Antibody side chains at the surface of an HMA domain

The antibody Fv covered a patch of an HMA domain-containing protein made up of a helix, the loop leading into it, and a neighbouring pair of strands with their connecting turn. Every structure and binding outcome here was computed, and nothing was measured.

Target sequence: MQNTLNLSVTGMHCGSCVRRVTTALEAVPGVQVQSVEVGLAHVAFDPDKATPQEIAASINRIGFQASIQ

Starting Fv: VH: EVQLQQSGAELVRAGSSVKMSCKASGYTFTIFSINWVKQRPGQGLEWIGYIRPIDDVTKYNEKFKGKTTLTVDKSSSTAYMQLRSLTSEDSAVYFCARYLPGTRTLSFGYWGQGTTLTVSS VL: DISMTQGTSSLSARLGDRVTISCRASQDIDGILNWYQQKPDGTVSLLIYYADKLRSGVPSRFSGSGSGTDYSLTISTLEQEDIATYFCQQTESVPYTFGGGTKLEIK

Predicted structure:
């Protein structure tokens, strides 16, 4: 776990949204969730296993809009 | 280890303002919000609001909007809460708290020791 | 606002008893429910998150259950150190409201 990534996430309005985003991020190999709050996600990731684009895509797949900061 | 160290007890006159602090250590300050909670003597807990240190975004319980201003100083890893126009209703213990990571909820995993505010007439 | 109701404000039990504290939300909170313990010295700590997940380091005699609007905290075998006030909290929507607390005493 050598790299960090901060994501701005639109479409999140509630605690269950935080749960859904956290679950999606935890499913990405090589990603460790540091925090998820309404509108923000912070992760550590192994660059040999995941890219920032793949990580953002995991959030987008469940109906939110992630932006790499 | 994660620690939230709050400023000491305050005795202040009604009508004035007070600013209390919450100094964070043991983690990267900018990746977690600081939440504030009020507890009046013999009563339950009330959520006041949070501040996100990375971008200074705040969210307030409407009950405390206008009474409360939340700020951070990133260089000192310190969150502040200012209460204005103090009345006896503001006499309470005030806590700061941070989320526990990985809970899939916004659970307050780390709490400061509390700051006691006494408002005198 | 989602109001949280704990049905009992004070509860007395004997050492070794099984104790259950109830918490009801005014609307479905999808299990986004936390339990906190406040010791007599004022110290607050998280016991249970996501309704039934035990925080690391919390004794296994504590458990949580429930869904929808109805939740409970159970202490399987009450110990002296469990003298405290217990609060539920929803974090599904702001404001993040707490129950009124249940003060647990040993008789």
């Amino acid at each position: 776990m050598q790299n960090t990534l901060n994501l701005s996430v639109t479409g999140m309005h509630c605690g269950s949204c935080v749960r859904r985003v956290t679950t999606a991020l935890e499913a990405v190999p090589g990603v460790q969730v540091q925090s998820v709050e309404v509108g923000l996600a912070h992760v550590a990731f192994d660059p040999d296993k995941a890219t920032p684009q793949e990580i953002a895509a995991s959030i987008n797949r469940i109906g939110f809009q992630a932006s790499i900061q | 280890e994660v620690q939230l160290q709050q400023s000491g007890a305050e005795l202040v006159r009604a009508g004035s303002s007070v600013k209390m602090s919450c100094k964070a250590s043991g983690y990267t300050f900018t990746i977690f919000s600081i939440n504030w909670v009020k507890q009046r003597p013999g009563q339950g807990l009330e959520w006041i609001g949070y501040i996100r240190p990375i971008d200074d975004v705040t969210k307030y319980n409407e009950k405390f909007k206008g009474k409360t201003t939340l700020t951070v100083d990133k260089s000192s890893s310190t969150a502040y809460m200012q209460l204005r126009s103090l009345t006896s209703e503001d006499s309470a213990v005030y806590f700061c708290a941070r989320y526990l990571p990985g809970t899939r909820t916004l659970s307050f995993g780390y709490w400061g020791q509390g700051t006691t505010l006494t408002v005198s007439s | 606002d989602i109001s949280m109701t704990q049905g009992t404000s004070s509860l007395s039990a004997r050492l070794g008893d099984r104790v259950t504290i109830s918490c009801r939300a005014s609307q479905d909170i999808d299990g986004i429910l936390n339990w906190y313990q406040q010791k007599p010295d004022g110290t607050v700590s998280l016991l249970i998150y996501y309704a039934d997940k035990l925080r690391s380091g919390v004794p296994s005699r504590f458990s949580g259950s429930g869904s929808g609007t109805d939740y409970s905290l159970t202490i399987s075998t009450l110990e002296q150190e469990d003298i405290a006030t217990y609060f539920c909290q929803q974090t599904e929507s702001v404001p993040y409201t707490f129950g009124g607390g249940t003060k647990l005493e040993i008789k």

Numbering is sequential along each chain and follows no antibody scheme. At the start, heavy-chain Ile31, Ser33 and Arg52 hydrogen-bonded to target Ser35, Glu37 and Val38, respectively. Light-chain Ile32 and Glu92 met the beginning of the helix at target Gly15 and Ser16, while light-chain Asp30 and Tyr50 engaged target Arg19. A script chose the changes, making each variant from the best design so far, called the template.

1. With heavy-chain T103S, the predicted hold on the target tightened. This CDR-H3 residue lost a methyl group and kept its hydroxyl. Neither threonine nor serine touched the target consistently at this stage, so the contacts did not explain the gain. This variant became the template.

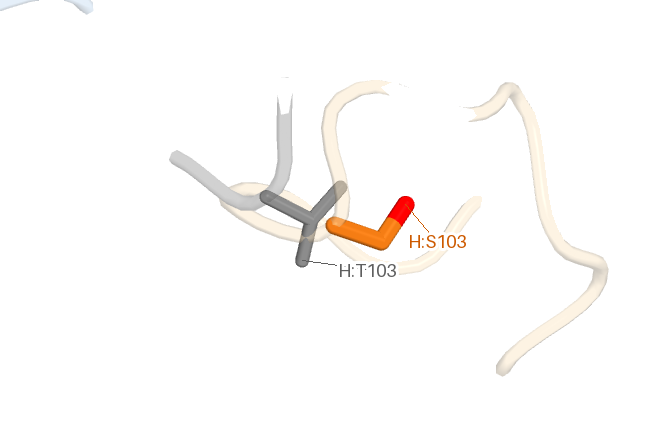
Heavy-chain T103S, old side chain gray and new one orange, with no target residue (blue in these close-ups) near enough to draw. Each close-up shows one of several predicted models, with close polar atoms joined by dashes; the discussion ignores those that don't recur across predictions.

2. Next to the template, the variant with heavy-chain T30Y and light-chain D30S/G31D was predicted to bind about equally well. The tyrosine reached target His42, which threonine had not steadily touched. Light-chain position 30 traded its salt bridge with target Arg19 for a faint contact with Ser16, and light-chain Asp31 found no partner. A gain and a loss may have cancelled, and the template stayed.

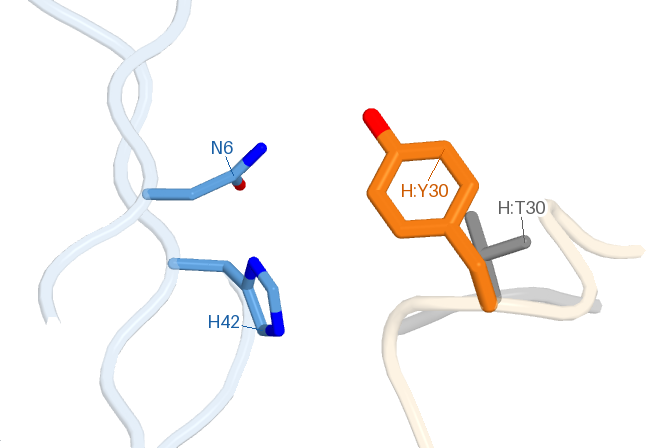
Heavy-chain T30Y with target Asn6 and His42.

3. In the predictions, heavy-chain R52Y appeared to compromise binding severely. The CDR-H2 arginine had hydrogen-bonded to the backbone of target Val38 and Gly39 while lying against Leu40. With tyrosine, the antibody could not be placed reliably. A rigid ring probably could not replace a flexible side chain whose tip donates hydrogen bonds into a turn.

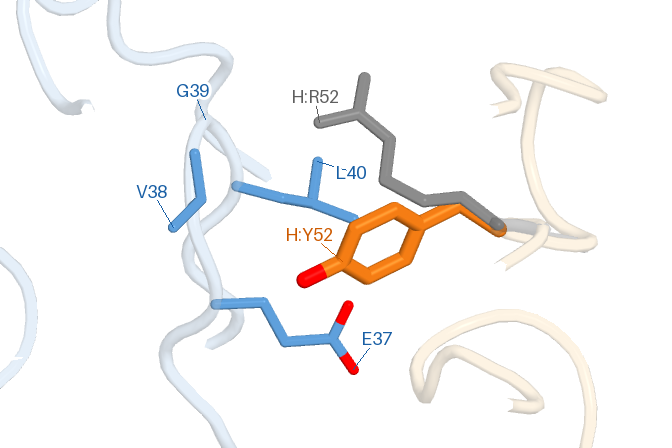
Heavy-chain R52Y laid onto the template's pose, with target Glu37, Val38, Gly39 and Leu40.

4. After heavy-chain S33N and light-chain I32R/S93L, the modelled antibody held on far more loosely than the template did. No dependable pose emerged. Heavy-chain Ser33 had hydrogen-bonded to target Glu37, light-chain Ile32 had covered target Gly15 and Ser16, and light-chain Ser93 had grazed target His13. Crowding, or a new positive charge near target Arg19, could have been responsible, but no change was isolated.

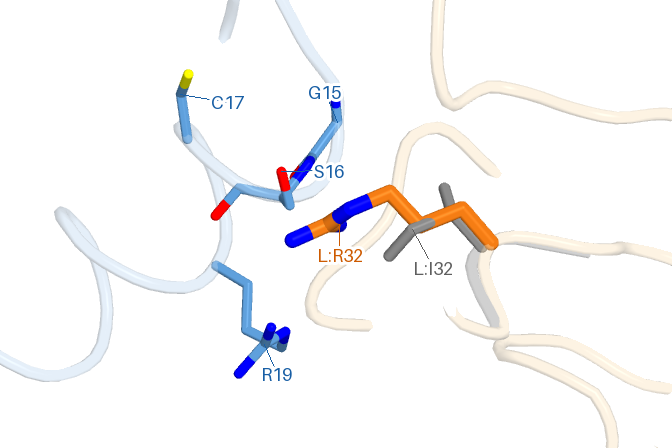
Light-chain I32R laid onto the template's pose, with target Gly15, Ser16, Cys17 and Arg19.

5. With light-chain I32L, the computed hold was essentially unchanged. Leucine rested against target Gly15 and Ser16 just as isoleucine had, suggesting that this CDR-L1 site accepted a similar hydrophobic volume with different branching. The template kept isoleucine.

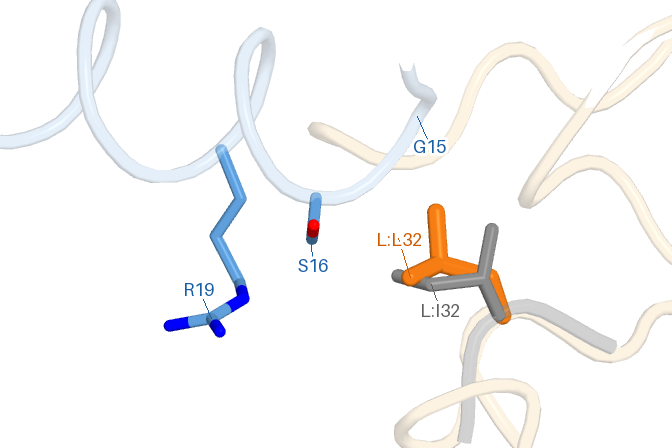
Light-chain I32L with target Gly15, Ser16 and Arg19.

6. Next to the template, the variant with heavy-chain I31L and light-chain Y50W was predicted to bind far better. Leucine preserved the backbone hydrogen bond to target Ser35 and the contact with His42. Tryptophan, in CDR-L2, gave up tyrosine's hydrogen bond to target Arg19 but still lay against it, and a broad indole ring generally suits arginine's flat, charged tip. Elsewhere, heavy-chain Gly102 gained a backbone-to-backbone hydrogen bond with target Gln34, and light-chain Asp30 settled against target Ser16. Target Arg19 gained contact with light-chain Ile32 and lost it with heavy-chain Arg104. Neither change could be credited alone, and both were carried forward.

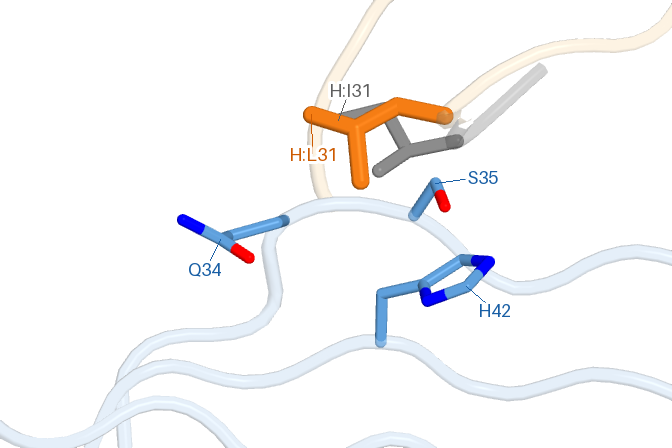
Heavy-chain I31L with target Gln34, Ser35 and His42.

7. In the calculations, heavy-chain F32W/R52Y with light-chain I32V appeared to weaken binding greatly. The complex had no trustworthy arrangement. Previously, heavy-chain Phe32 had met target Ser35, heavy-chain Arg52 had held the turn, and light-chain Ile32 had covered the start of the helix. R52Y had been damaging alone and was the likeliest cause, leaving the other changes hard to judge.

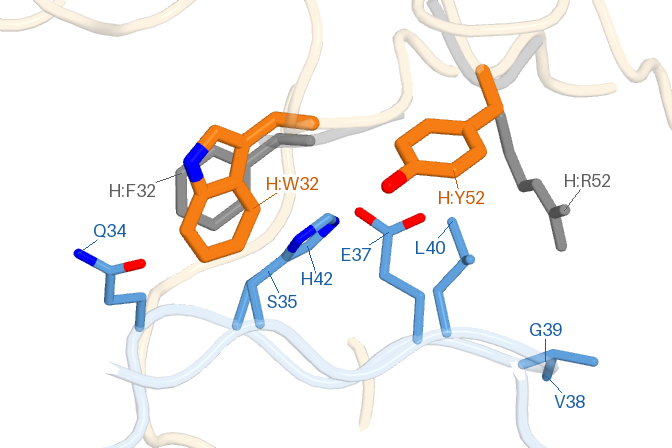
Heavy-chain F32W/R52Y laid onto the template's pose, with target residues including Ser35, Val38 and Leu40.

8. After heavy-chain T30I/R52F, the antibody was expected to hold on much more loosely than the template. Its position on the target became uncertain. Heavy-chain Thr30 had only brushed target His42, whereas the arginine had bonded to the backbone of target Val38. Phenylalanine's side chain donates no hydrogen bond, so losing arginine was again the more plausible explanation.

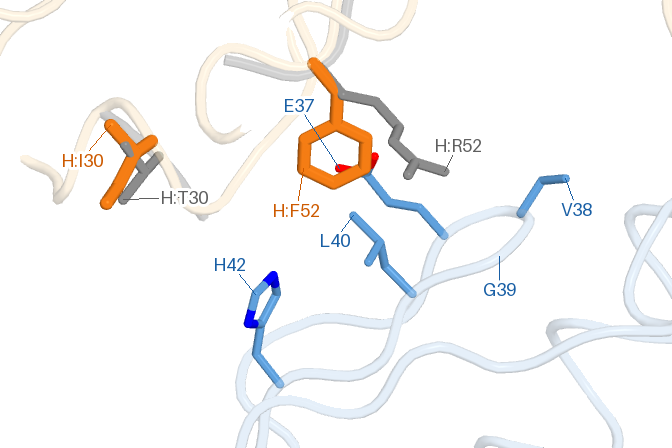
Heavy-chain T30I/R52F laid onto the template's pose, with target residues including Val38, Leu40 and His42.

9. With heavy-chain F32S/D56G and light-chain D30S, the predicted hold tightened. Heavy-chain position 32 gave up its contact with target Ser35 and only skimmed Glu37, while heavy-chain Thr105 came to lie against target Ser35 and Val36, hydrogen-bonding to the latter's backbone. Removing the ring may have made room for CDR-H3, though this was not tested alone. Heavy-chain position 56 had no lasting contact before or after, and light-chain Ser30 touched target Ser16 more lightly than aspartate had. All three changes entered the template.

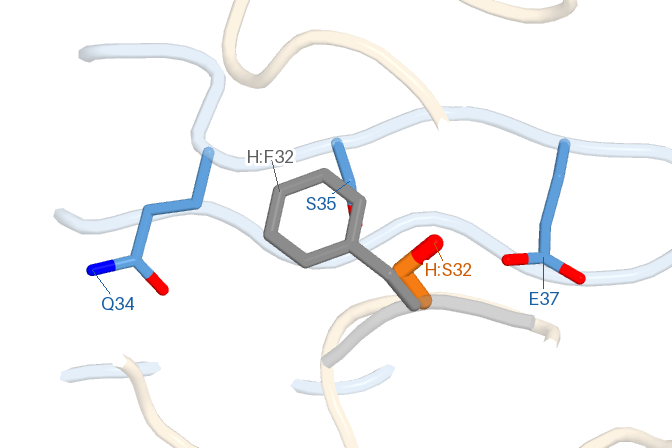
Heavy-chain F32S with target Gln34, Ser35 and Glu37.

10. Compared with the template, the heavy-chain T30Y/S32F variant bound about equally well in the model. Tyrosine made fuller contact with target His42, and the restored phenylalanine returned to target Ser35. A small residue at heavy-chain position 32 thus seemed dispensable, at least alongside this tyrosine. Neither change was kept.

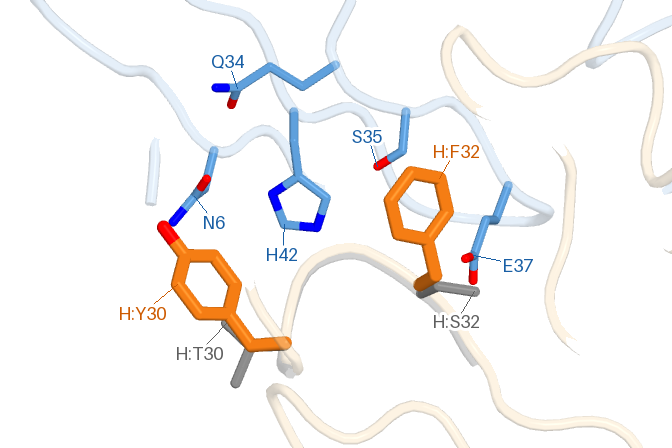
Heavy-chain T30Y/S32F with target Asn6, Gln34, Ser35, Glu37 and His42.

11. According to the predictions, heavy-chain S33R/S103Y appeared to compromise binding badly. In the template, heavy-chain Ser33 hydrogen-bonded to target Glu37, and heavy-chain Ser103 by now did the same with target Glu26. The variant had no reliable pose. Although arginine can pair with glutamate, either of these large replacements may have overfilled a space that fitted serine.

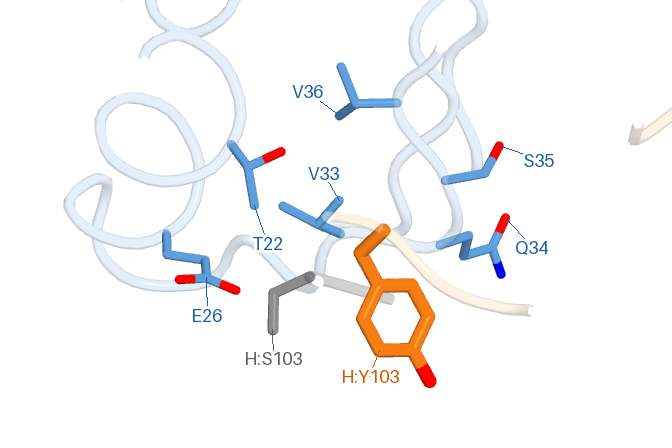
Heavy-chain S103Y with target Thr22, Glu26 and Val33 through Val36.

12. After heavy-chain S103A and light-chain W50L/T91Y, the modelled antibody held on far more loosely than the template did. Alanine lost the hydrogen bond to target Glu26, and leucine scarcely reached Arg19. Light-chain Tyr91 gained a backbone hydrogen bond with target Gly15, but the antibody shifted. Heavy-chain Leu31 lost its bond to target Ser35, heavy-chain Thr105 left that same residue, and heavy-chain Arg52 switched from target Val38 to Gly39. The losses apparently outweighed the new bonds, with no single change clearly responsible.

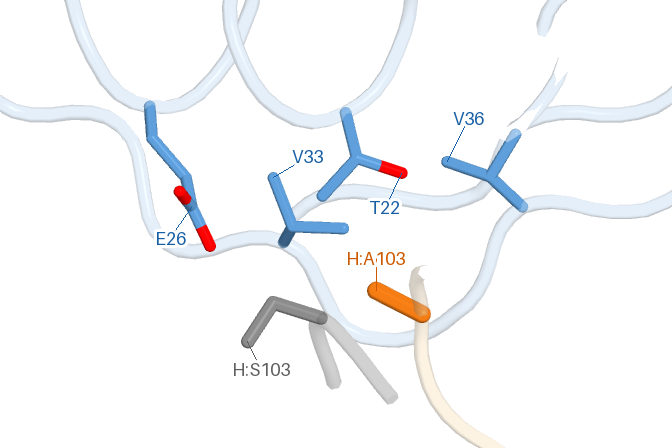
Heavy-chain S103A with target Thr22, Glu26, Val33 and Val36.

13. With heavy-chain S107I, the predicted hold stayed about the same. Neither residue at this CDR-H3 position steadily engaged the target. Heavy-chain Leu106 lost contact with target Glu37, as did light-chain Ile32 with target Arg19, suggesting that those particular contacts mattered little. Serine stayed in the template.

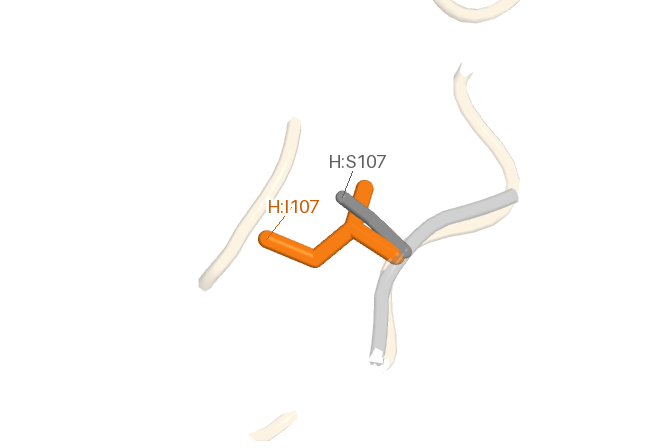
Heavy-chain S107I, with no target residue close enough to draw.

14. Next to the template, the variant with heavy-chain S32F and light-chain G31D was predicted to bind far worse. Phenylalanine regained target Ser35, while aspartate lost glycine's faint contact with Arg19. CDR-H3 changed partners: heavy-chain Gly102 and Ser103 lost their hydrogen bonds to target Gln34 and Glu26, heavy-chain Thr105 left target Ser35, and heavy-chain Arg104 picked up target Arg19, Thr22 and Thr23. Each change had been tolerated in other company (variants 2 and 10), so the damage probably depended on the combination or its background.

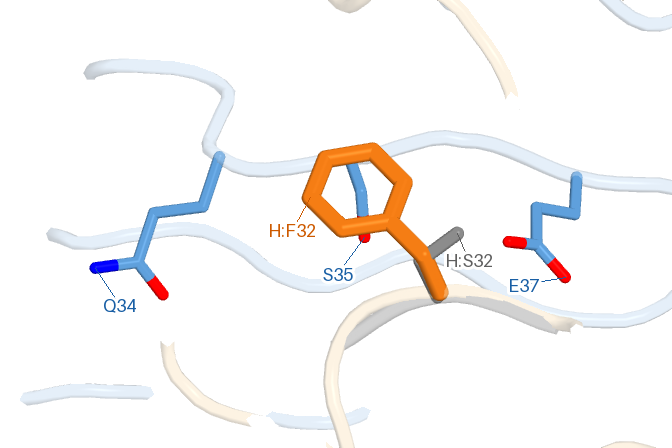
Heavy-chain S32F with target Gln34, Ser35 and Glu37.

15. In the calculations, heavy-chain S33N/P101T with light-chain Y96W appeared to reduce binding sharply. Asparagine still hydrogen-bonded to target Glu37, but the bond from its own backbone was gone, and heavy-chain Leu106 also left that glutamate. Threonine grazed target Gln34 as proline had, and tryptophan lost tyrosine's slight contact with Val38. The missing backbone bond was a plausible cause, though the other changes could have reshaped their loops.

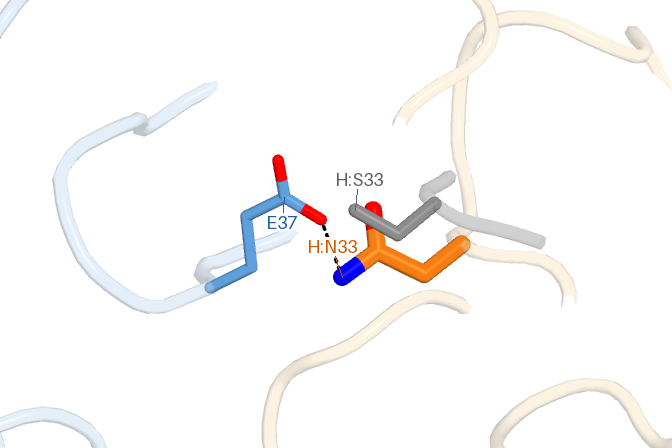
Heavy-chain S33N with target Glu37.

16. After heavy-chain L106F and light-chain E92D, the antibody was expected to hold on far more loosely than the template. It could not be positioned with confidence. Leucine had fitted against target Val18 and Glu37, while glutamate had touched target Cys14 and hydrogen-bonded to Gly15 and Ser16. An acidic side chain suits the exposed backbone amides at the start of a helix. Aspartate may have fallen short of them, phenylalanine may have been too bulky, or both.

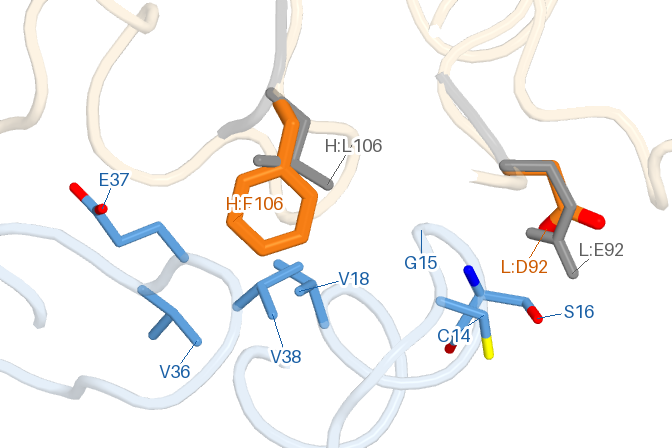
Heavy-chain L106F and light-chain E92D laid onto the template's pose, with target residues including Gly15, Ser16, Val18 and Glu37.

17. With light-chain P95T, the computed hold was much the same. This CDR-L3 position made no persistent target contact with either residue, and the loop seemed to tolerate losing proline's rigidity. The change was not kept.

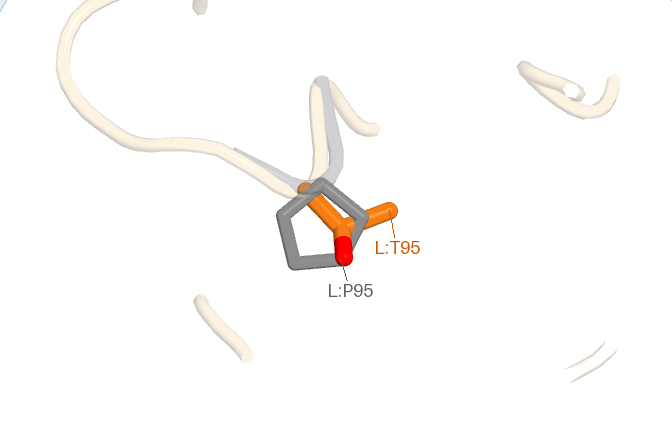
Light-chain P95T, with no target residue near enough to show.

18. Compared with the template, the heavy-chain R104K variant was predicted to bind about equally well. The arginine had formed a salt bridge with target Glu26 in the starting design, but it had no steady partner in this template. Lysine kept the charge and likewise found none, so the template stood.

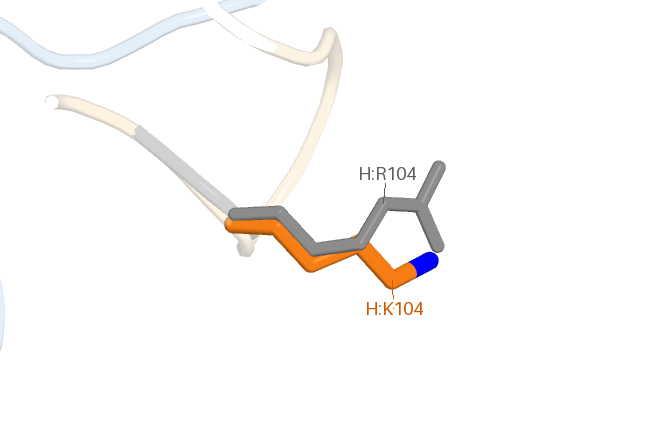
Heavy-chain R104K, with no target residue within drawing range.

The best design overall was variant 9, which carried heavy-chain I31L/F32S/D56G/T103S and light-chain D30S/Y50W. It was predicted to bind far better than the start, and its interface was modelled with confidence.

Final Fv: VH: EVQLQQSGAELVRAGSSVKMSCKASGYTFTLSSINWVKQRPGQGLEWIGYIRPIDGVTKYNEKFKGKTTLTVDKSSSTAYMQLRSLTSEDSAVYFCARYLPGSRTLSFGYWGQGTTLTVSS VL: DISMTQGTSSLSARLGDRVTISCRASQDISGILNWYQQKPDGTVSLLIYWADKLRSGVPSRFSGSGSGTDYSLTISTLEQEDIATYFCQQTESVPYTFGGGTKLEIK

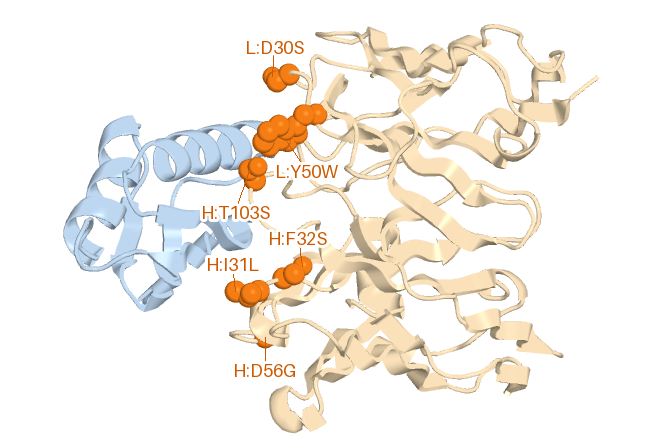
The final complex, with the target pale blue, the antibody pale orange and side chains that differ from the start as orange spheres.

Along the target's strands, the predictions favored hydrogen bonds involving backbone atoms. Heavy-chain Leu31, Gly102 and Thr105 supplied these at target Ser35, Gln34 and Val36. The clearest side-chain preference was arginine at heavy-chain position 52, for the turn at target Val38. Less directly, the results supported small hydroxyl-bearing serines at heavy-chain positions 33 and 103, facing target Glu37 and Glu26, and leucine at heavy-chain position 106, against target Val18.

At the helix, the predictions favored light-chain Glu92 reaching the target backbone, isoleucine or leucine at light-chain position 32, and a broad aromatic ring at light-chain position 50 against target Arg19. Light-chain Lys53 remained close to that arginine, a possible repulsion that was never tested. Above all, the predictions argued against an aromatic replacement for heavy-chain Arg52. They also disfavored combinations that enlarged the glutamate-facing serines, shortened light-chain Glu92 or pulled CDR-H3 away from the target strand.